# Mutational analysis of a minibinder against archaeal RimI

The target, the archaeal ribosomal protein S18 acetylase RimI, has the sequence: MADPADRDAPDRNSADHASVPERIAIERATAGDRLDVLRVLDAAMLETDADDLAARIDDGDALVARFERTGSVVGALVVTRPEPGRRHVDAVAVRRARRGRGIGSALVARAVRDARADPDADAVTATFDADLRGFYAELGFAVEPVEGGRLRGRRAVGGSDSNGG

The starting design, an 84-residue minibinder, has the sequence: SMEEAIEINKKLVKEFLKLKEEIKKFPKLFADEDVKEILEAFVFLVKDFNKAVKKGKERLARGILYDMENNLKELKIELEKAKQ

Predicted complex (target, then binder):
């Protein structure tokens, strides 16, 4: 059976190429970003354990969006690894005054690109409310309903060279 | 507490007004599109803060304070650059 992304979805690479907004850099978070990331996530009302976040940052599983002009962290994304081959977007947030400018899209696109470059990664997933359906669908995620009225998105990233034929 | 958040908001607003007056002394900086957006964003955040207070949403109000503090930090950085 063919992956829906191979037939009816945008080109699998289109999310990888979502443009980064002017003067925004998407970078891996470092230990020095820990407090700013916590504040961005808390301001978006996302539950975050500080020790878990520190571990995610140490493992290279967190991204920041940085406004180059000031060095300010204006957005963050945290990935978890719930099973081999799966990279789950656990949190994504952008500061209120910076929303609507493609920063969230750039963060997710970089997470997909990083997963595609990782030989151990097969897919990127996310769980989100219905109002984000368009956001993830435009980024090439195949979207399906799950329990509690939430949606699940999945974007395949692995295995296309030698194993997929 | 919500009372603490309201006090912090008042302090941040006072600091914003002071920074804005200092930035106005540098016409190129005051006219800069990024600086204008940061200034406008602060005003937007104050309005959102007031709405959160009216609705009794303390956690939301505190989150907005973080974003307001970040805007002030960015304005301070720009002002210091202009003084060089």
């Amino acid at each position: 059976m063919a992956d829906p992304a191979d037939r009816d979805a945008p080109d699998r690479n289109s999310a990888d190429h979502a443009s980064v907004p002017e003067r925004i850099a998407i970078e891996r978070a470092t230990a020095g970003d820990r407090l700013d990331v916590l504040r961005v996530l808390d301001a978006a009302m996302l539950e975050t354990d500080a020790d878990d976040l520190a571990a995610r940052i140490d493992d290279g599983d967190a991204l920041v969006a940085r406004f180059e002009r000031t060095g300010s962290v204006v957005g963050a994304l945290v990935v978890t690894r719930p099973e081999p081959g799966r990279r789950h977007v656990d949190a994504v947030a952008v500061r209120r005054a910076r929303r609507g400018r493609g920063i969230g899209s750039a963060l997710v696109a970089r997470a997909v690109r990083d997963a595609r470059a990782d030989p151990d990664a097969d897919a990127v997933t996310a769980t989100f409310d219905a109002d984000l359906r368009g956001f993830y669908a435009e980024l090439g995620f195949a979207v399906e309903p799950v329990e509690g009225g939430r949606l699940r998105g999945r974007r395949a990233v692995g295995g296309s060279d030698s194993n997929g034929g | 507490s919500m009372e603490e958040a309201i006090e912090i908001n008042k302090k941040l607003v006072k600091e914003f007004l002071k920074l804005k007056e200092e930035i106005k002394k540098f016409p190129k900086l005051f006219a800069d599109e990024d600086v204008k957006e940061i200034l406008e964003a602060f005003v937007f955040l104050v309005k959102d803060f007031n709405k959160a207070v009216k609705k009794g949403k303390e956690r939301l109000a505190r989150g907005i304070l973080y974003d307001m503090e970040n805007n002030l930090k960015e304005l301070k950085i720009e002002l210091e650059k202009a003084k060089q």

The site on the target is rich in arginine. R95, R96, R98 and R101 surround A97; F67, R69, T70 and S72 form a stretch of strand and loop near R23; and a helix carrying R39, D42 and A43 leads to M45. The binder meets this surface mainly through its third and fourth helices.

All structures and changes in binding described here are computed, not measured. Each mutant is made from, and compared with, the running best binder, initially the starting design.

## 1. Position 81

Mutating K to R at position 81 seemingly lowers the predicted affinity. In helix 4, both lysine and arginine hydrogen-bond to the backbone of target R69, but arginine also brings its positive charge close to that residue. The repulsion may outweigh a salt bridge gained between binder D48 and target R96, and the mutation is dropped.

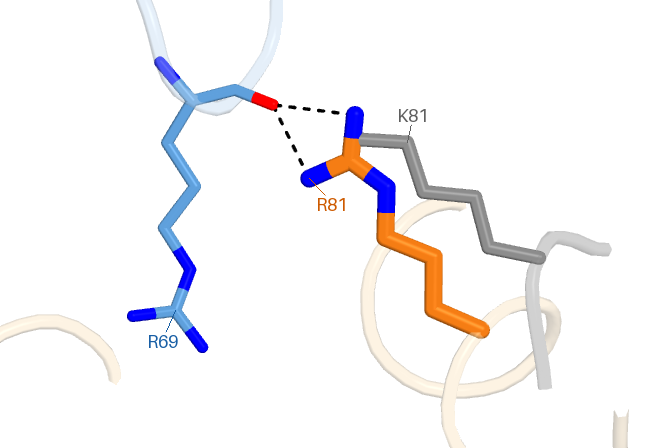
K to R at position 81 beside target R69, with the old side chain gray, the new one orange and the target blue. Only one of the repeated predictions is pictured each time, with dashes for its possible hydrogen bonds; some don't hold up in repeat predictions, and the text doesn't count them.

## 2. Position 59

The mutation evaluated is R to S at position 59, and the result is a looser binder in the model. R59, in helix 4, forms salt bridges with target D42 and E47 and rests against M45. Serine, short and neutral, loses both bridges and only grazes M45, which probably explains the decline. Arginine is retained.

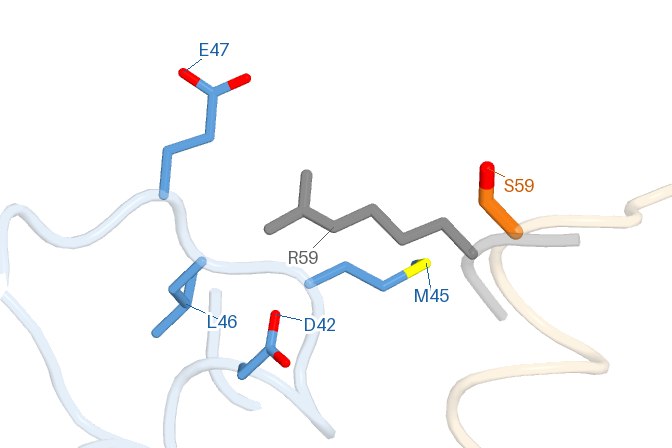
R to S at position 59, with target D42, M45, L46 and E47.

## 3. Positions 69, 74 and 77

For E to K at position 69, E to R at position 74 and I to Y at position 77, predicted binding is far lower. In helix 4, E69 originally brushes target R39, E74 pairs with target R98, and I77 lies against target T70. The mutant cannot be placed reliably. Two charge reversals facing arginines are plausibly unfavorable, although no single mutation can be blamed.

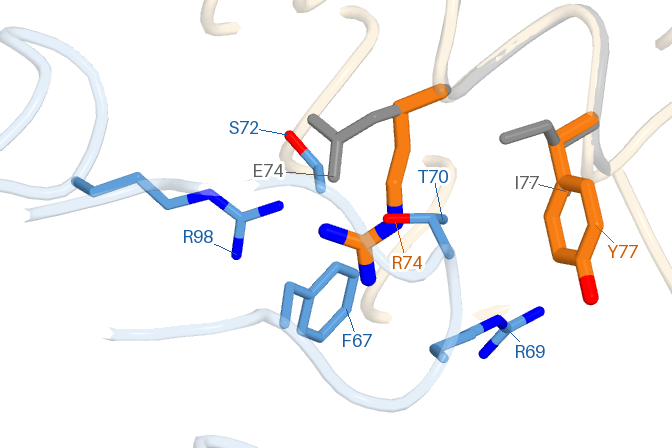
E to R at position 74 and I to Y at position 77, overlaid on the earlier pose near target T70 and R98.

## 4. Position 74

On this prediction, E to N at position 74 would make binding far weaker. Besides bridging to target R98, the glutamate hydrogen-bonds to target T70 and contacts S72. With asparagine, no dependable complex emerges, suggesting that a neutral amide cannot replace the carboxylate.

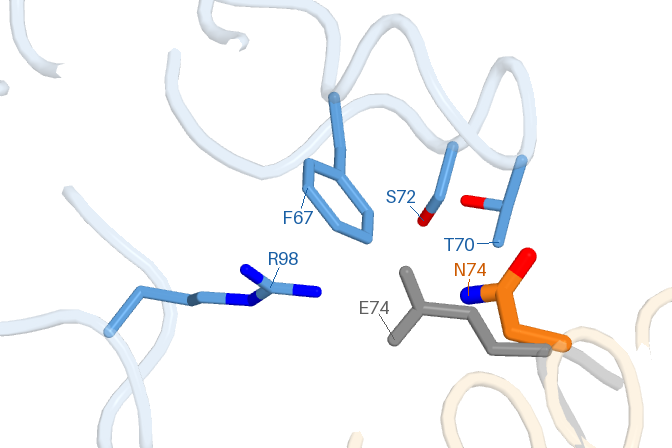
E to N at position 74, overlaid on the earlier pose near target F67, T70, S72 and R98.

## 5. Positions 70, 71 and 74

The mutant with N to Q at position 70, N to A at position 71 and E to R at position 74 is expected to bind far worse. In helix 4, N70 had hydrogen-bonded to target S72, while N71 scarcely reached target A97. The new arrangement is uncertain. Losing the acid at position 74 could suffice, so little is learned about the other two positions.

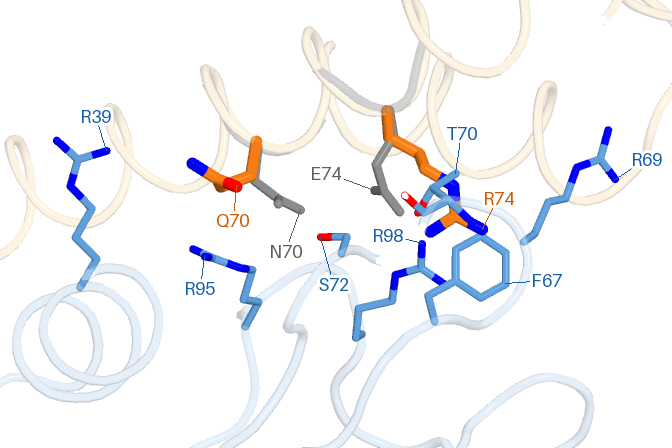
E to R at position 74 and N to Q at position 70, overlaid on the earlier pose near target S72, R95 and R98.

## 6. Positions 71, 74 and 77

With N to L at position 71, E to H at position 74 and I to M at position 77, computed affinity appears far lower. No trustworthy structure shows whether leucine reaches target A97 or methionine keeps the contact with target T70. Histidine supplies no negative charge to target R98, a likely contribution. The starting design remains the running best.

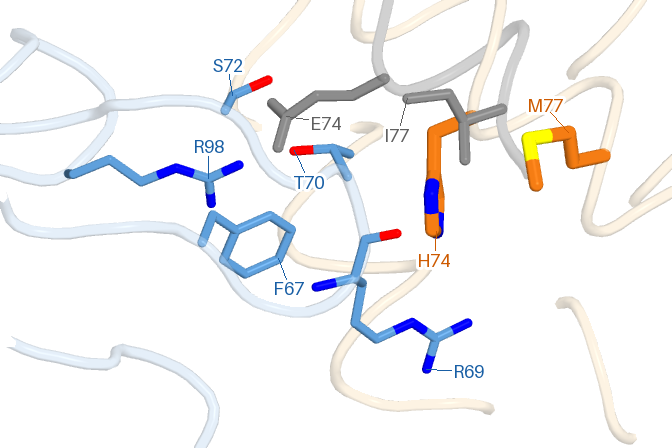
E to H at position 74 and I to M at position 77, with target T70, S72 and R98.

## 7. Positions 13, 41 and 60

Evaluated together, V to I at position 13, A to M at position 41 and L to E at position 60 give a far tighter predicted binder. Position 13, in helix 1, has no persistent target contact in either form. In helix 3, alanine touches target A97, whereas the longer methionine also reaches R98. In helix 4, position 60 exchanges contact with target M45 for a salt bridge to R96.

Elsewhere, binder F44 settles against target R96 and A97, and binder D48 gains a bridge to R96 while binder D67 loses its own. Fuller packing and added negative charge may both help, but their shares cannot be separated. All three mutations enter the running best.

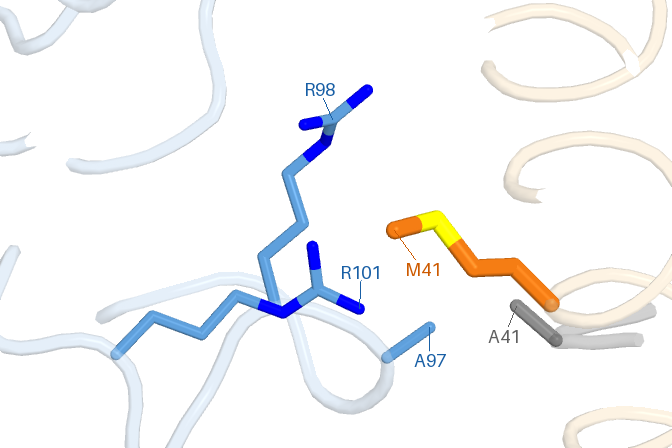
A to M at position 41, with target A97, R98 and R101.

## 8. Positions 37, 45 and 78

For E to N at position 37, L to A at position 45 and E to Q at position 78, modelled binding is far lower. E37 in helix 3 and E78 in helix 4 had paired with target R101 and R69, respectively, and L45 had covered target R96 and A97. The mutant has no well-defined placement; lost charge, lost packing or both could be responsible.

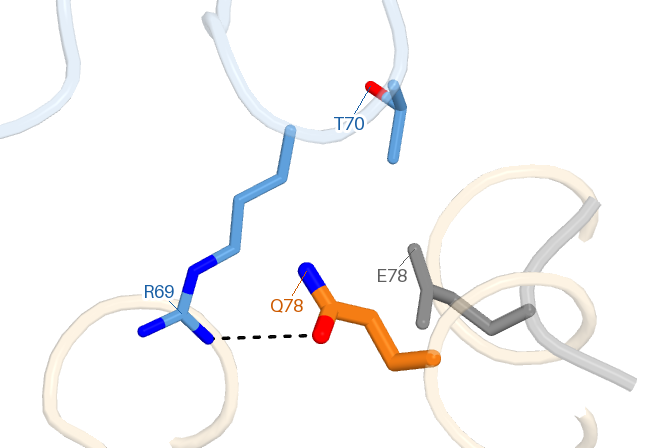
E to Q at position 78, with target R69 and T70.

## 9. Position 37

According to the prediction, E to A at position 37 would greatly weaken binding. Alanine cannot keep the salt bridge to target R101, and the complex becomes uncertain. This single mutation suggests that the bridge is an important anchor, whose loss could also account for the preceding result.

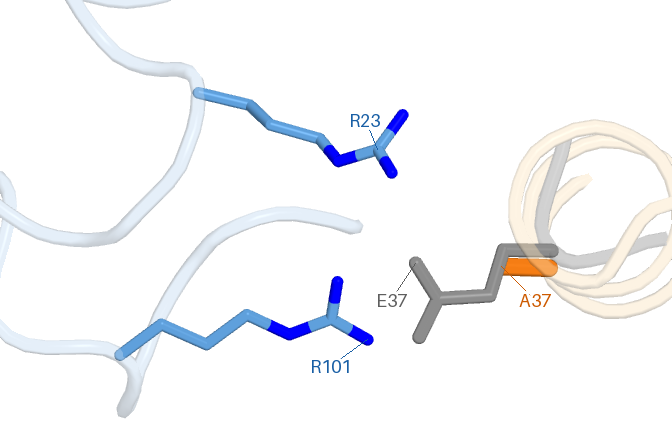
E to A at position 37, with target R23 and R101.

## 10. Position 67

The mutant with D to Q at position 67 is predicted to bind far worse. From helix 4, aspartate forms a salt bridge with target R95 and a hydrogen bond to the backbone of target R96. Glutamine yields no reliable structure, perhaps because a neutral side chain poorly complements these adjacent arginines.

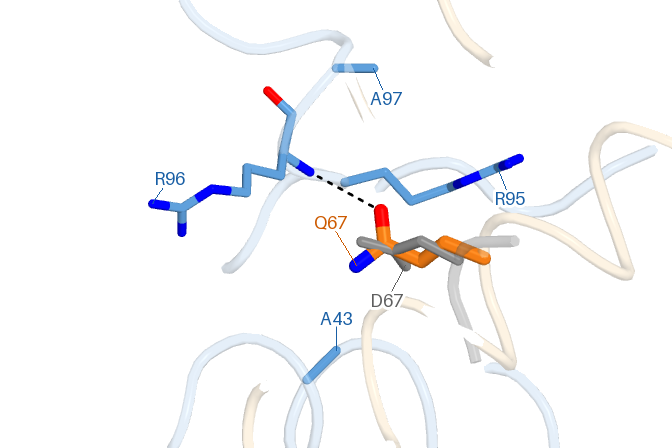
D to Q at position 67, with target A43, R95, R96 and A97.

## 11. Positions 32, 34 and 48

After D to E at position 32, D to E at position 34 and D to W at position 48, predicted affinity seems far lower. The binder's loop residue D32 had paired with target R69; in helix 3, D34 had paired with target R23 and R69, and D48 with target R96. The mutant's contacts cannot be assigned. The longer acids may fit poorly, or tryptophan may be costly through its bulk or lack of charge.

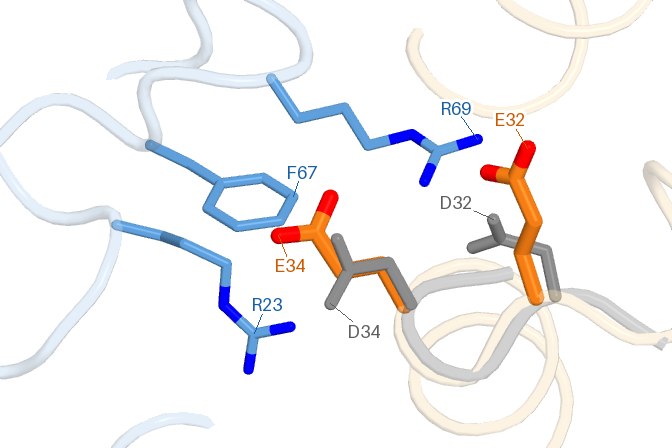
D to E at positions 32 and 34, overlaid on the earlier pose near target R23, F67 and R69.

## 12. Position 66

Here Y to D at position 66 is evaluated, and the modelled binder is tighter. Tyrosine, in helix 4, lies against target R39 and D42; aspartate instead contacts target A43 and forms a salt bridge with R95, a plausible source of the gain.

Binder R59 adds a hydrogen bond to the backbone of target D42 but loses its bridge to E47. Target R96 gains a hydrogen bond from the binder's G63 backbone and packing from D67, while losing contacts with binder L45 and D48. The mutation is carried into the running best.

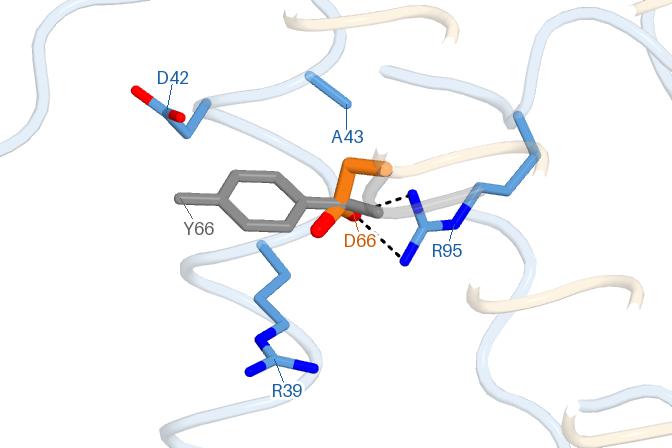
Y to D at position 66, with target R39, D42, A43 and R95.

## 13. Positions 44, 54 and 63

For F to D at position 44, K to E at position 54 and G to A at position 63, computed binding is lower. In helix 3, aspartate gives up phenylalanine's contacts with target R96 and A97, and position 54 has no lasting contact either way. In helix 4, alanine meets target A43 and M45, replacing glycine's backbone hydrogen bond to R96. A looser hold on R96 may explain the decline, and none of the three is kept.

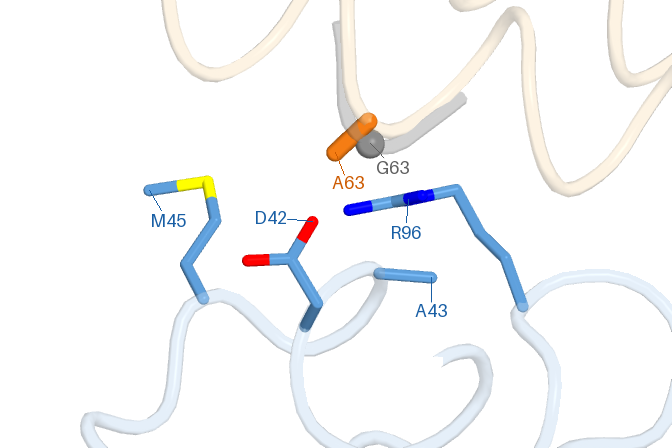
G to A at position 63, with target D42, A43, M45 and R96.

## 14. Position 32

In this model, D to W at position 32 would weaken binding. Tryptophan lies against target R69 but cannot reproduce aspartate's salt bridge. Binder D34 also loses its bridge to R69, and binder K81 brings a like charge nearby. Aromatic contact apparently does not compensate for the poorer charge pairing.

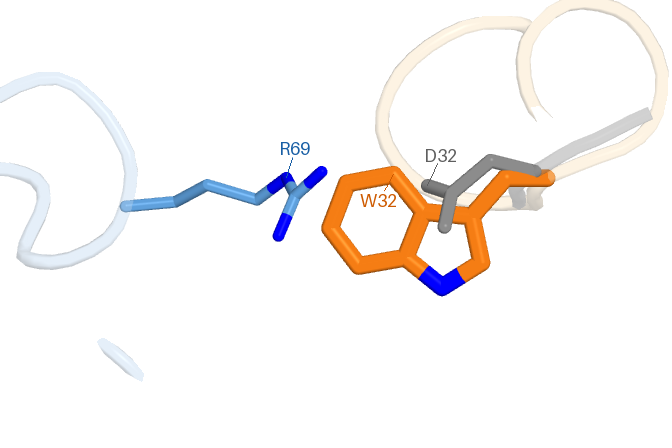
D to W at position 32, with target R69.

## 15. Positions 34, 63 and 74

The mutant combining D to N at position 34, G to S at position 63 and E to K at position 74 is expected to bind far worse. It neutralizes the partner of target R23 and R69, adds a side chain near target R96, and reverses the charge facing target R98. No credible placement results, and any of these changes could contribute.

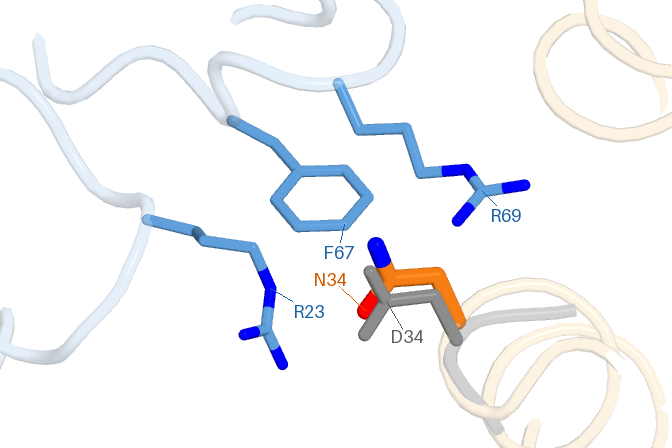
D to N at position 34, overlaid on the earlier pose near target R23, F67 and R69.

## 16. Position 74

With E to D at position 74, predicted affinity appears about the same. Aspartate preserves the salt bridge to target R98 and the hydrogen bond to T70, and adds a hydrogen bond to S72, while contacts elsewhere are both gained and lost. Set beside the similarly sized asparagine, it suggests that charge matters more here than length. The running best keeps glutamate.

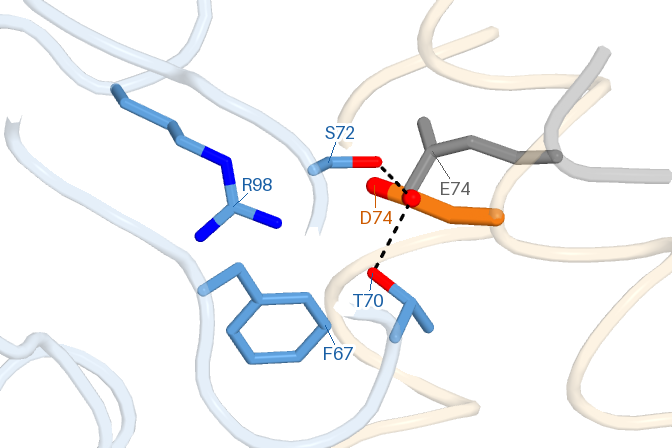
E to D at position 74, with target F67, T70, S72 and R98.

## 17. Positions 41, 45 and 74

Taken together, M to N at position 41, L to F at position 45 and E to S at position 74 give a far looser predicted binder. Binder M41 had rested on target A97 and R98, and binder L45 on A97; the new contacts are unresolved. Altered packing may matter, but serine also removes the acid opposite R98, so the effects are confounded.

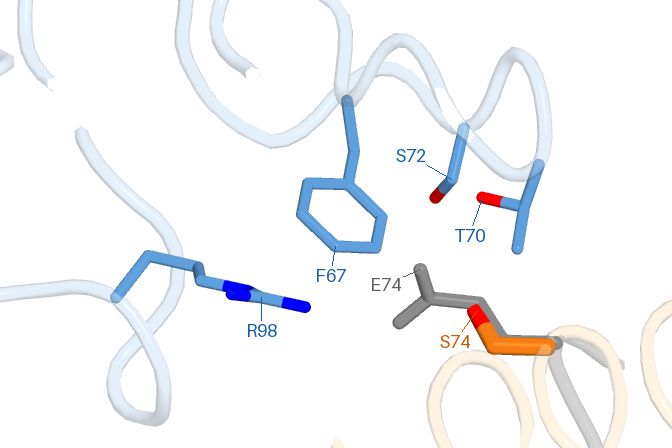
E to S at position 74, with target F67, T70, S72 and R98.

## 18. Positions 38, 67 and 77

For I to E at position 38, D to N at position 67 and I to Y at position 77, modelled binding is far lower. I38, in helix 3, had lightly touched target F67 and R98, D67 had bridged target R95 and R96, and I77 had contacted target T70. The mutant cannot be positioned with confidence. Loss of charge at position 67 would fit the glutamine result, although the other mutations may contribute.

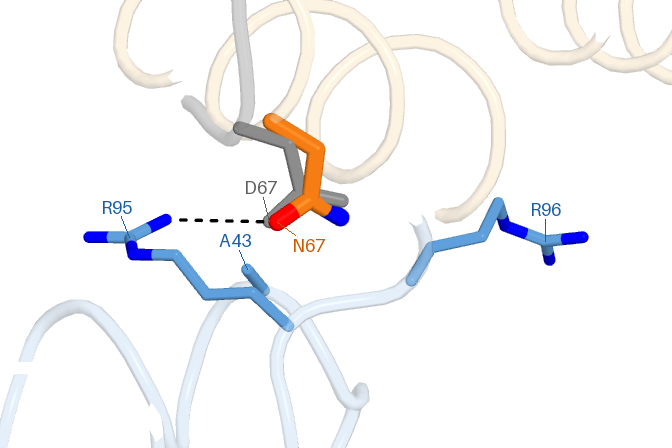
D to N at position 67, with target A43, R95 and R96.

## The final design and the target's preferences

The best design overall is mutant 12, predicted to bind far better than the start. It carries V to I at position 13, A to M at position 41, L to E at position 60 and Y to D at position 66.

Its sequence is: SMEEAIEINKKLIKEFLKLKEEIKKFPKLFADEDVKEILEMFVFLVKDFNKAVKKGKEREARGILDDMENNLKELKIELEKAKQ

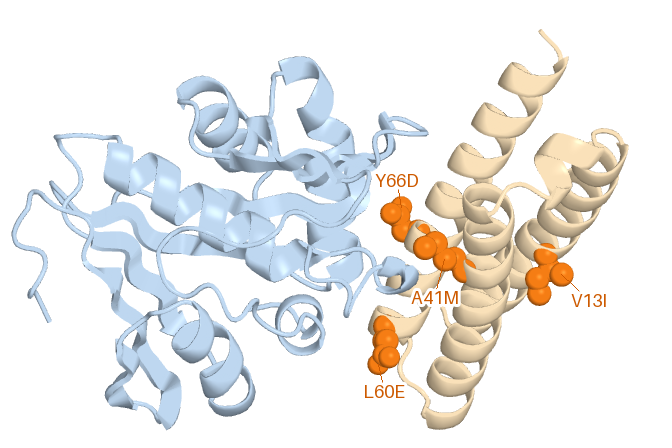
The final complex, with the target pale blue, the binder pale orange and the mutated side chains as orange spheres.

The predictions favor acidic side chains placed opposite the target's arginines. Single mutations support this most strongly for binder E37 against R101, D67 against R95, and either glutamate or aspartate at position 74 against R98. Binder D32 and D66, facing R69 and R95, follow the same pattern. Binder D34 and E78 form similar bridges but are tested only in combination. Position 59 instead favors arginine over serine, facing the target's acidic D42.

The favored binder also lays hydrophobic M41, F44 and L45 over the target segment from R96 to R98, and keeps G63, whose backbone bonds to R96. Evidence for these four comes only from combined mutations.

The predictions disfavor neutralizing or reversing the paired acids and bringing positive charge close to target R69. Nor do they reward negative charge indiscriminately: an added acid appears useful where it can reach a basic partner on the target.